Researcher: The target is an excisionase-family DNA binding domain-containing protein from Bacillota: MEDLRIKANVPLWRKYSLSIQEAAEYYGIGEKRIRQIISENRSADFVLEVGTHTRIKRELFERYLDNSSVV

The starting antibody Fv, numbered sequentially along each chain, is: VH: EVQLVESGAEVKKPGSSVKVSCMASGGTLSNYIISWVRQAPGQGLEWMGGIYVSDGYTNYAQKFQGRVTITADASTSTVYMELSSLRSEDTAVYYCARARFYYELYLKGQYFDVWGQGTTVTVSS VL: QSALTQPASLSGSPGQSITISCSGSSSSILKRRYASWYQQHPGKAPKLIIYDDSKRASGVSDRLSGSKSGTTASLTISGLQAEDEADYYCSSLIYFIREVFGGGTKLTVL

Folding the sequences together gives this model.
Amino acid sequence: MEDLRIKANVPLWRKYSLSIQEAAEYYGIGEKRIRQIISENRSADFVLEVGTHTRIKRELFERYLDNSSVV
Amino acid sequence: EVQLVESGAEVKKPGSSVKVSCMASGGTLSNYIISWVRQAPGQGLEWMGGIYVSDGYTNYAQKFQGRVTITADASTSTVYMELSSLRSEDTAVYYCARARFYYELYLKGQYFDVWGQGTTVTVSS
Amino acid sequence: QSALTQPASLSGSPGQSITISCSGSSSSILKRRYASWYQQHPGKAPKLIIYDDSKRASGVSDRLSGSKSGTTASLTISGLQAEDEADYYCSSLIYFIREVFGGGTKLTVL
């Protein structure tokens, strides 16, 4: 069976931005927790709004997590 | 059987750089992640950074960001770690270690099944 | 301060069982990621003993077992022998390629 993810997309570690679901998988943080972080940091540089969807800028969110006292 | 063979011991002065090599013997590094882990005298293991050899993607521990550079030469099955602006605190044994990349499992975990013998780097004036 | 906390030292007598704990300071790491364990004898490179929480690496004695419950991974060594005297490290993936090691546990067999 062909792996459709290889066929369709850039791997997560190369994406500029991640959906909330992708970010949850990539960072090992629940979706609810990520939505909470976004709500507490609505103007943060790692938040990207695309139409009605919220995405996470991967490298910037990584920096945010690295600089957080709670991971 | 695959072995990781590291370059020889180094004695360096503060402010200089060191470049340690890690060569796979008996296999290739394609589809492997090579990490560098150091251990100062009497201390624990400290992950420094790693590279997915197949596509060249790197990630570094925040502590070493800006001082460490990891590169790979897949044709010679060799990975390099360069640490710049050395200070006495960088005196340590530097290990390379490999983890196989698993497309379906790369976010669930990794484990280092083969380790180099370690390269002692001594930084003294 | 590692994101994975281990006791600095433990001791046991020959024949006893001992358990080394590894607790995530961020509870999500060990809930969502596999743990691995490494044994290191003095002057030697680390050696993989347990991966994927509970699987033994090739050639590792069945006296060594790993488990994980919630946010704590555990390494249990039964029937302690002199050769078990070593440093033990847990480890886990944070995100792609990025790994963290626990601070290590020095196990003494008295």

Modeller: Every structure and outcome here is a model's prediction, plausible but never measured.

Researcher: In CDR-H3, heavy-chain Leu107 rests against target Glu25 and Tyr26. Is binding impaired by Leu107Ser?

Modeller: No, it's predicted to be preserved. Serine keeps only the Glu25 contact, but heavy-chain Tyr106 now reaches target Leu12 and Tyr26, perhaps compensating. The starting design stays.

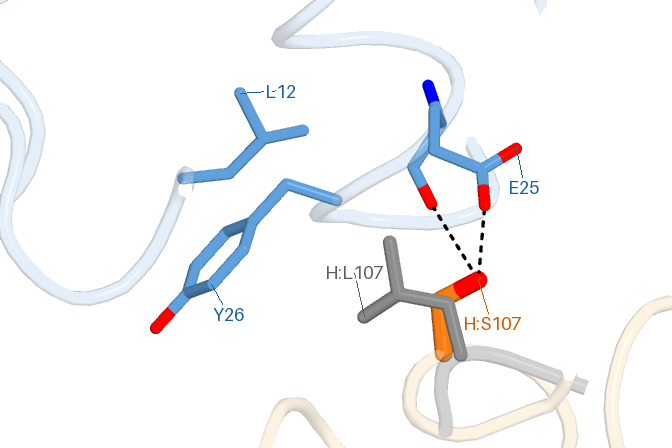
Heavy-chain Leu107Ser by target Leu12, Glu25 and Tyr26, with the old side chain gray, the new orange and the target blue. Here and below, any dashes link polar atoms that lie close in one sampled model; the description keeps to bonds found in a majority of the models.

Researcher: In CDR-L3, light-chain Arg98 forms a salt bridge with target Asp66. Arg98Asn: good idea or bad idea?

Modeller: Bad idea; predicted binding drops sharply, and the candidate can't be placed reliably. Short, neutral asparagine probably cannot replace that charge pair.

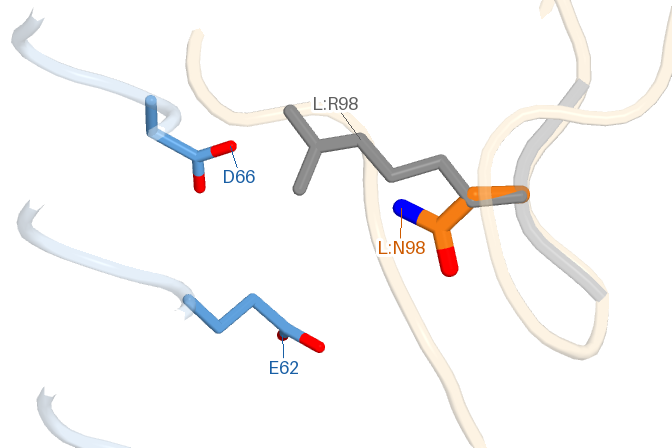
Light-chain Arg98Asn, overlaid on the earlier pose, near target Glu62 and Asp66.

Researcher: In CDR-L1, light-chain Arg32 lies against target Gly28, and light-chain Arg33 hydrogen-bonds to the backbone of target Glu25 and Tyr26. Do Arg32Tyr and Arg33Lys together reduce binding?

Modeller: Yes, the prediction falls steeply, with no dependable binding orientation. Lysine keeps the charge but may not reproduce arginine's hydrogen bonds, though either mutation could be responsible.

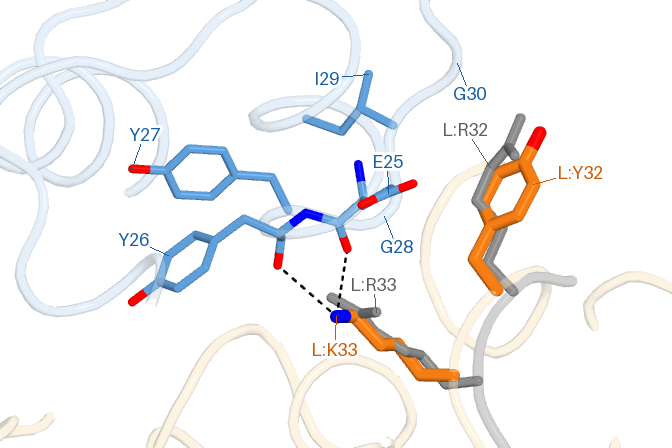
Light-chain Arg32Tyr and Arg33Lys beside target Glu25 through Gly30.

Researcher: Suppose light-chain Arg32Tyr, at the target Gly28 contact, is paired with heavy-chain Tyr102Asn, whose tyrosine has no consistent target contact. Does that improve binding, or is it a liability?

Modeller: It improves predicted binding, and becomes the best design so far. Light-chain Tyr32 still meets Gly28, while heavy-chain Asn102 stays off the target. A flat ring may suit the exposed backbone at a glycine, but neither mutation can take sole credit.

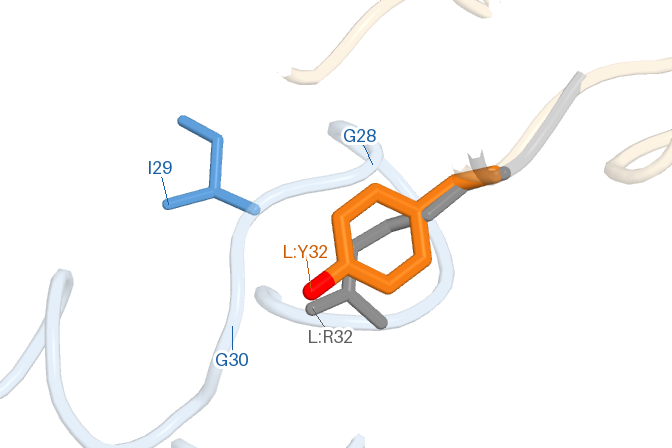
Light-chain Arg32Tyr beside target Gly28, Ile29 and Gly30.

Researcher: Light-chain Glu99 makes no lasting contact with the target. Is Glu99Tyr likely to strengthen binding?

Modeller: No, it's predicted to weaken it. Tyrosine finds no partner either, and heavy-chain Asp55 stops packing against target Trp13. The contacts don't explain that distant effect.

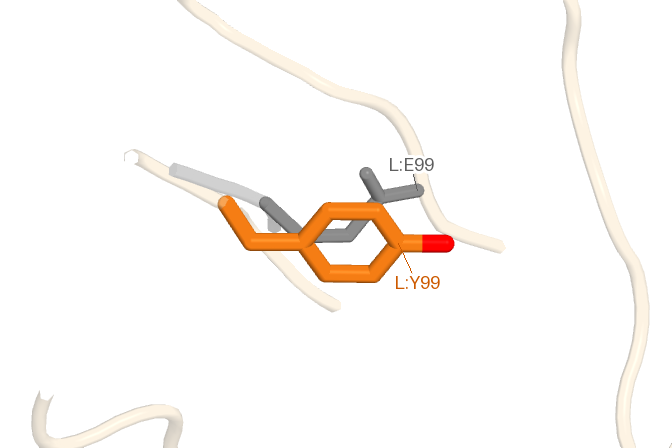
Light-chain Glu99Tyr, with no target residue close enough to draw.

Researcher: Heavy-chain Phe101 presses against target Trp13. How would binding shift with Phe101Ala?

Modeller: It's expected to weaken greatly. Alanine doesn't reach the target, and heavy-chain Asp55 also loses its packing on Trp13. A methyl group probably leaves too much of the tryptophan uncovered.

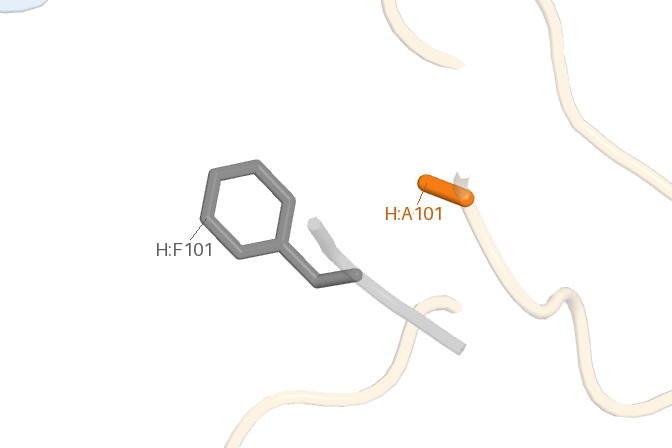
Heavy-chain Phe101Ala, with the old binder overlaid on the new pose and no target residue within drawing range.

Researcher: Light-chain Tyr95 contacts target Tyr26, Tyr27 and Glu62, and hydrogen-bonds to target Asp66. Is binding impaired by Tyr95Ser?

Modeller: Yes, severely, in the model. Serine still touches both tyrosines and hydrogen-bonds to Glu62, but the Asp66 bond goes, as does heavy-chain Phe101's contact with target Trp13. The ring likely supplies both packing surface and reach for the hydroxyl.

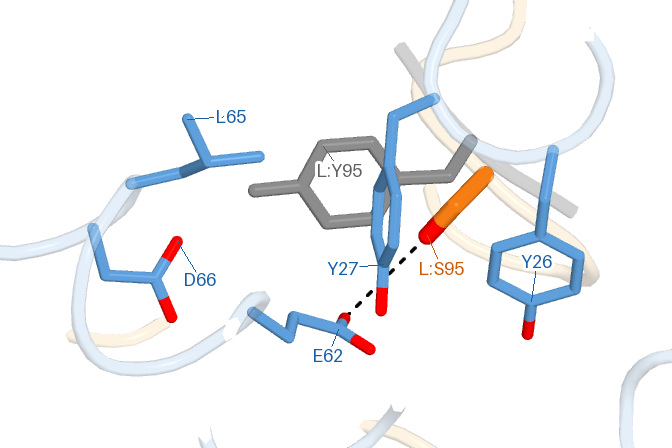
Light-chain Tyr95Ser among target Tyr26, Tyr27, Glu62, Leu65 and Asp66.

Researcher: Back to heavy-chain Leu107, against target Glu25 and Tyr26. Is Leu107Val a good idea or a bad one?

Modeller: A bad one; computed affinity drops. Valine loses Tyr26, although heavy-chain Tyr103 picks up target Trp13. Serine lost Tyr26 harmlessly, so that alone is no explanation. Valine's branching near the backbone may suit the loop poorly.

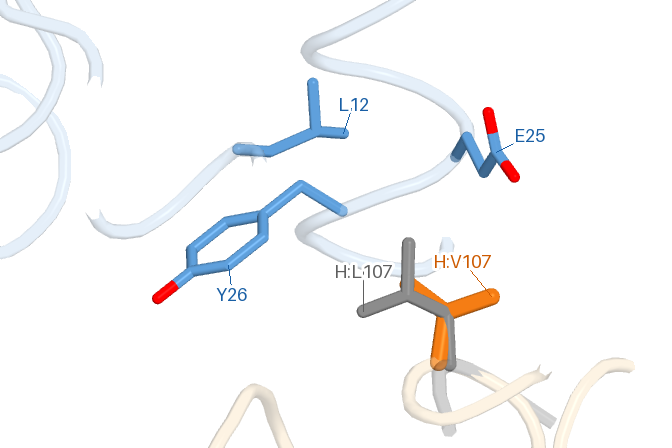
Heavy-chain Leu107Val near target Leu12, Glu25 and Tyr26.

Researcher: Light-chain Ser28 grazes target Gly28 and Val71, and light-chain Arg98 pairs with target Asp66. Does Ser28Gln with Arg98Asn reduce binding?

Modeller: Yes, it reduces predicted binding. Glutamine reaches target Ile29, but asparagine has no steady partner, and heavy-chain Gln62 also leaves Asp66. The missing salt bridge is the likely cost, since Arg98Asn alone hurt the starting design.

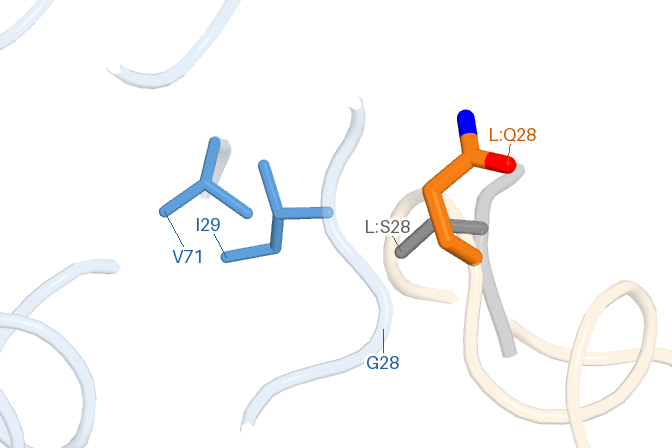
Light-chain Ser28Gln near target Gly28, Ile29 and Val71.

Researcher: Light-chain Arg33 bonds to the backbone of target Glu25 and Tyr26. Does Arg33Met improve binding, or is it a liability?

Modeller: It's a major predicted liability, leaving no trustworthy pose. Those target residues lie at a helix end, where free carbonyls welcome hydrogen-bond donors and positive charge. Methionine offers neither, which probably explains the loss.

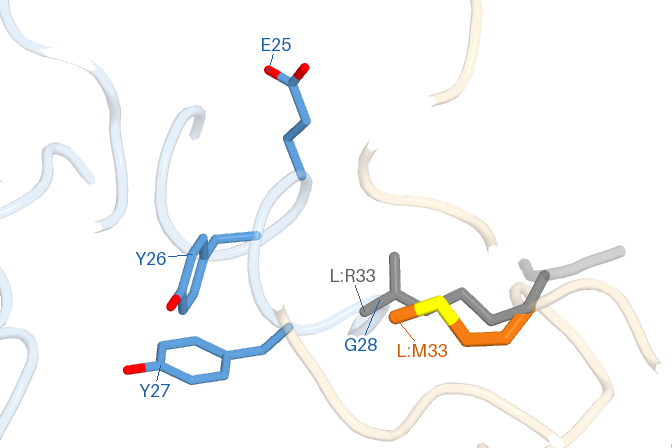
Light-chain Arg33Met beside target Glu25, Tyr26, Tyr27 and Gly28.

Researcher: Light-chain Phe96 touches target Trp13 and Tyr26, and light-chain Arg98 pairs with target Asp66. Is Phe96Gln plus Arg98His likely to strengthen binding?

Modeller: No, it's predicted to weaken it badly, and the docking becomes uncertain. Glutamine removes an aromatic partner, and histidine is shorter than arginine and mostly uncharged. Either could matter.

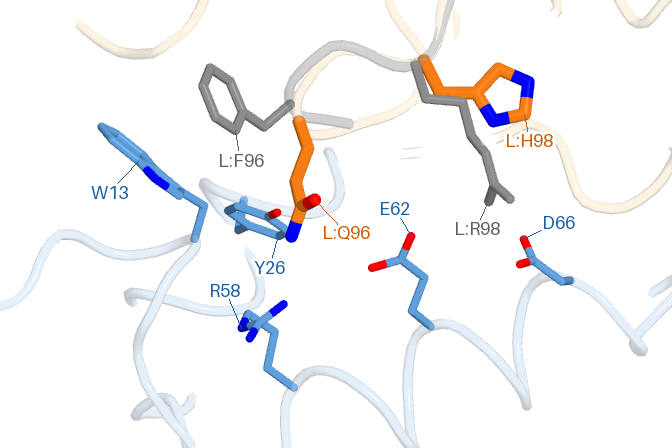
Light-chain Phe96Gln and Arg98His, overlaid on the earlier pose, with target Trp13, Tyr26, Arg58, Glu62 and Asp66.

Researcher: Light-chain Ser27 brushes target Val71, and light-chain Ile94 skims target Tyr26 and Tyr27. How would binding shift with Ser27Lys and Ile94Glu?

Modeller: It would likely weaken, by the prediction. Both new residues make only glancing contact, while hydrogen bonds vanish between heavy-chain Tyr57 and target Arg58, and between light-chain Tyr95 and target Asp66. The added charges may unsettle the loops.

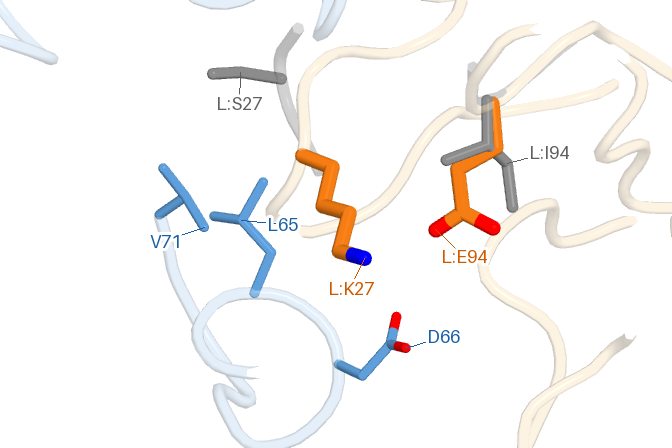
Light-chain Ser27Lys and Ile94Glu, with the old binder overlaid on the new pose, near target Leu65, Asp66 and Val71.

Researcher: Heavy-chain Tyr103 has no stable contact with the target. Is binding impaired by Tyr103Ser?

Modeller: Yes, modelled binding suffers. Serine makes no contact either, yet heavy-chain Phe101 leaves target Trp13 and heavy-chain Tyr57 loses its bond to target Arg58. The tyrosine may help hold CDR-H3 in shape.

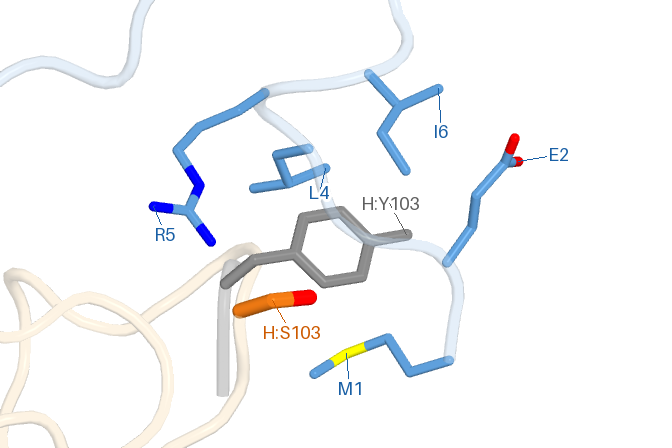
Heavy-chain Tyr103Ser near target Met1, Glu2, Leu4, Arg5 and Ile6.

Researcher: Light-chain Ser28 lightly touches target Gly28 and Val71, and light-chain Tyr32 sits on that glycine. Ser28Phe with Tyr32Phe: good idea or bad?

Modeller: Bad; expected affinity falls a long way. The binder shifts, neither phenylalanine engages the target, and light-chain Arg33 loses its bond to target Tyr26. The added bulk or the missing hydroxyl could be the cause.

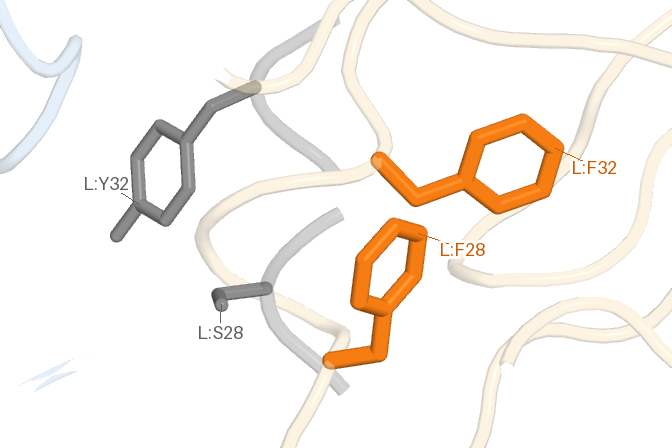
Light-chain Ser28Phe and Tyr32Phe, with the old binder overlaid on the new pose and no target residue near enough to show.

Researcher: In CDR-H2, heavy-chain Gly56 only just meets target Arg14. Does Gly56Pro reduce binding?

Modeller: No, it increases predicted binding, so this is now the best design so far. Proline takes over a backbone hydrogen bond to Arg14 from heavy-chain Asp55, which keeps its salt bridge. Proline may stiffen the loop in a shape that fits.

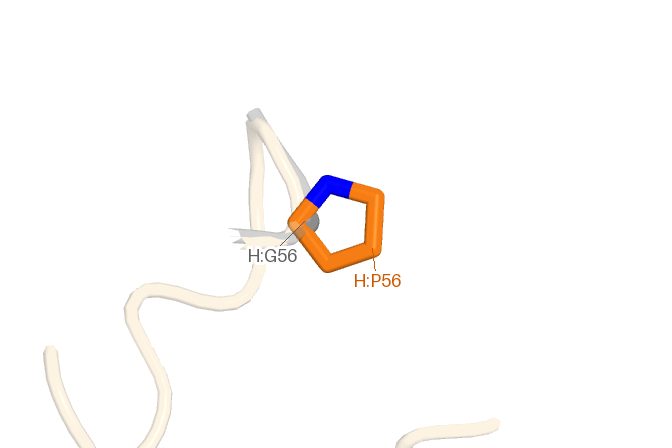
Heavy-chain Gly56Pro, with no target residue close enough to draw.

Researcher: Heavy-chain Tyr106 leans on target Trp13, and heavy-chain Leu107 on target Glu25 and Tyr26. Do Tyr106Leu and Leu107Met improve binding, or are they a liability?

Modeller: Together they're a large computed liability. Methionine keeps both contacts, but the new leucine doesn't hold Trp13. That makes the lost ring the likelier cause, though it isn't isolated.

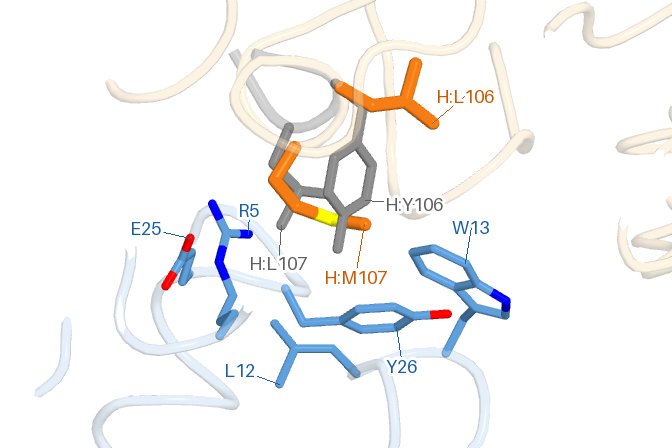
Heavy-chain Tyr106Leu and Leu107Met with target Arg5, Leu12, Trp13, Glu25 and Tyr26.

Researcher: Heavy-chain Phe101 covers target Trp13, and light-chain Arg33 bonds to the backbone of target Glu25 and Tyr26. Is Phe101Val with Arg33Ser likely to strengthen binding?

Modeller: No, predicted binding is far weaker, and no convincing pose emerges. Valine lacks the ring and serine the reach. Each position has also suffered from a single mutation, so both may contribute.

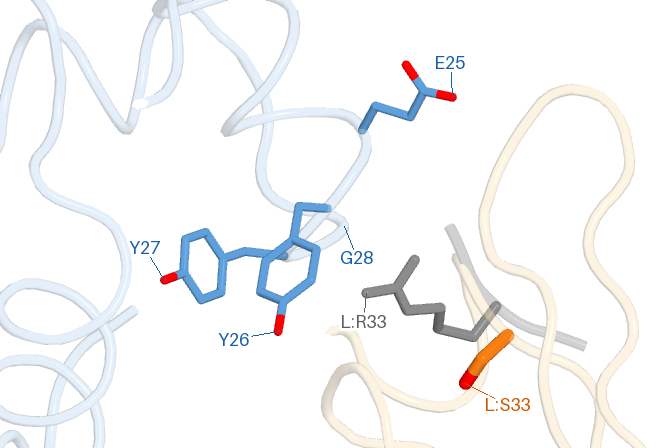
Light-chain Arg33Ser beside target Glu25, Tyr26, Tyr27 and Gly28.

Researcher: Light-chain Tyr32 rests on target Gly28, and light-chain Arg98 pairs with target Asp66. How would binding shift with Tyr32Ala and Arg98Tyr?

Modeller: It's predicted to weaken substantially. Both replacements merely graze those partners, and heavy-chain Phe101 slips off target Trp13. Lost packing and the lost salt bridge could both count.

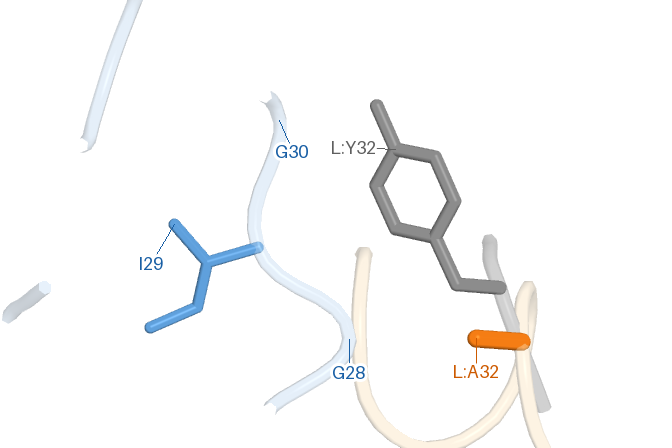
Light-chain Tyr32Ala near target Gly28, Ile29 and Gly30.

Researcher: Which design comes out best overall?

Modeller: The one carrying heavy-chain Tyr102Asn and Gly56Pro with light-chain Arg32Tyr. Its predicted binding is far better than at the start, with moderate confidence in the interface. Its sequence is: VH: EVQLVESGAEVKKPGSSVKVSCMASGGTLSNYIISWVRQAPGQGLEWMGGIYVSDPYTNYAQKFQGRVTITADASTSTVYMELSSLRSEDTAVYYCARARFNYELYLKGQYFDVWGQGTTVTVSS VL: QSALTQPASLSGSPGQSITISCSGSSSSILKYRYASWYQQHPGKAPKLIIYDDSKRASGVSDRLSGSKSGTTASLTISGLQAEDEADYYCSSLIYFIREVFGGGTKLTVL

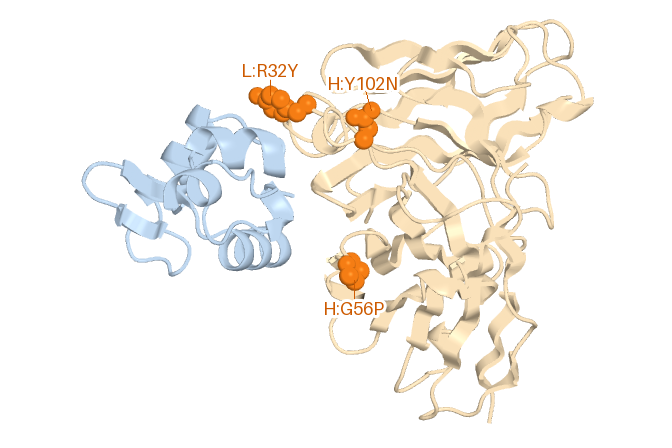
The final complex, with the target pale blue, the binder pale orange and the changed side chains as orange spheres.

Researcher: What does this target want from a binder?

Modeller: The predictions favor aromatic rings around target Trp13, here heavy-chain Tyr52, Tyr57, Phe101, Tyr103 and Tyr106, plus light-chain Phe96. Of these, Phe101 has the clearest individual support. Light-chain Tyr95 adds a ring against target Tyr26 and Tyr27 and a hydroxyl for target Asp66.

They also favor two light-chain arginines: Arg33 for the target's backbone at Glu25 and Tyr26, and Arg98 for target Asp66. Heavy-chain Asp55 pairs with target Arg14, helped apparently by the rigid proline beside it. Light-chain tyrosine at 32 and heavy-chain asparagine at 102 are supported only as a pair.

The predictions argue against shrinking the interface rings or replacing either arginine. Heavy-chain position 107 tolerated serine but not valine, so small polar residues have some room there. Even positions without steady target contact deserve caution, since light-chain Glu99Tyr and heavy-chain Tyr103Ser both lowered predicted binding.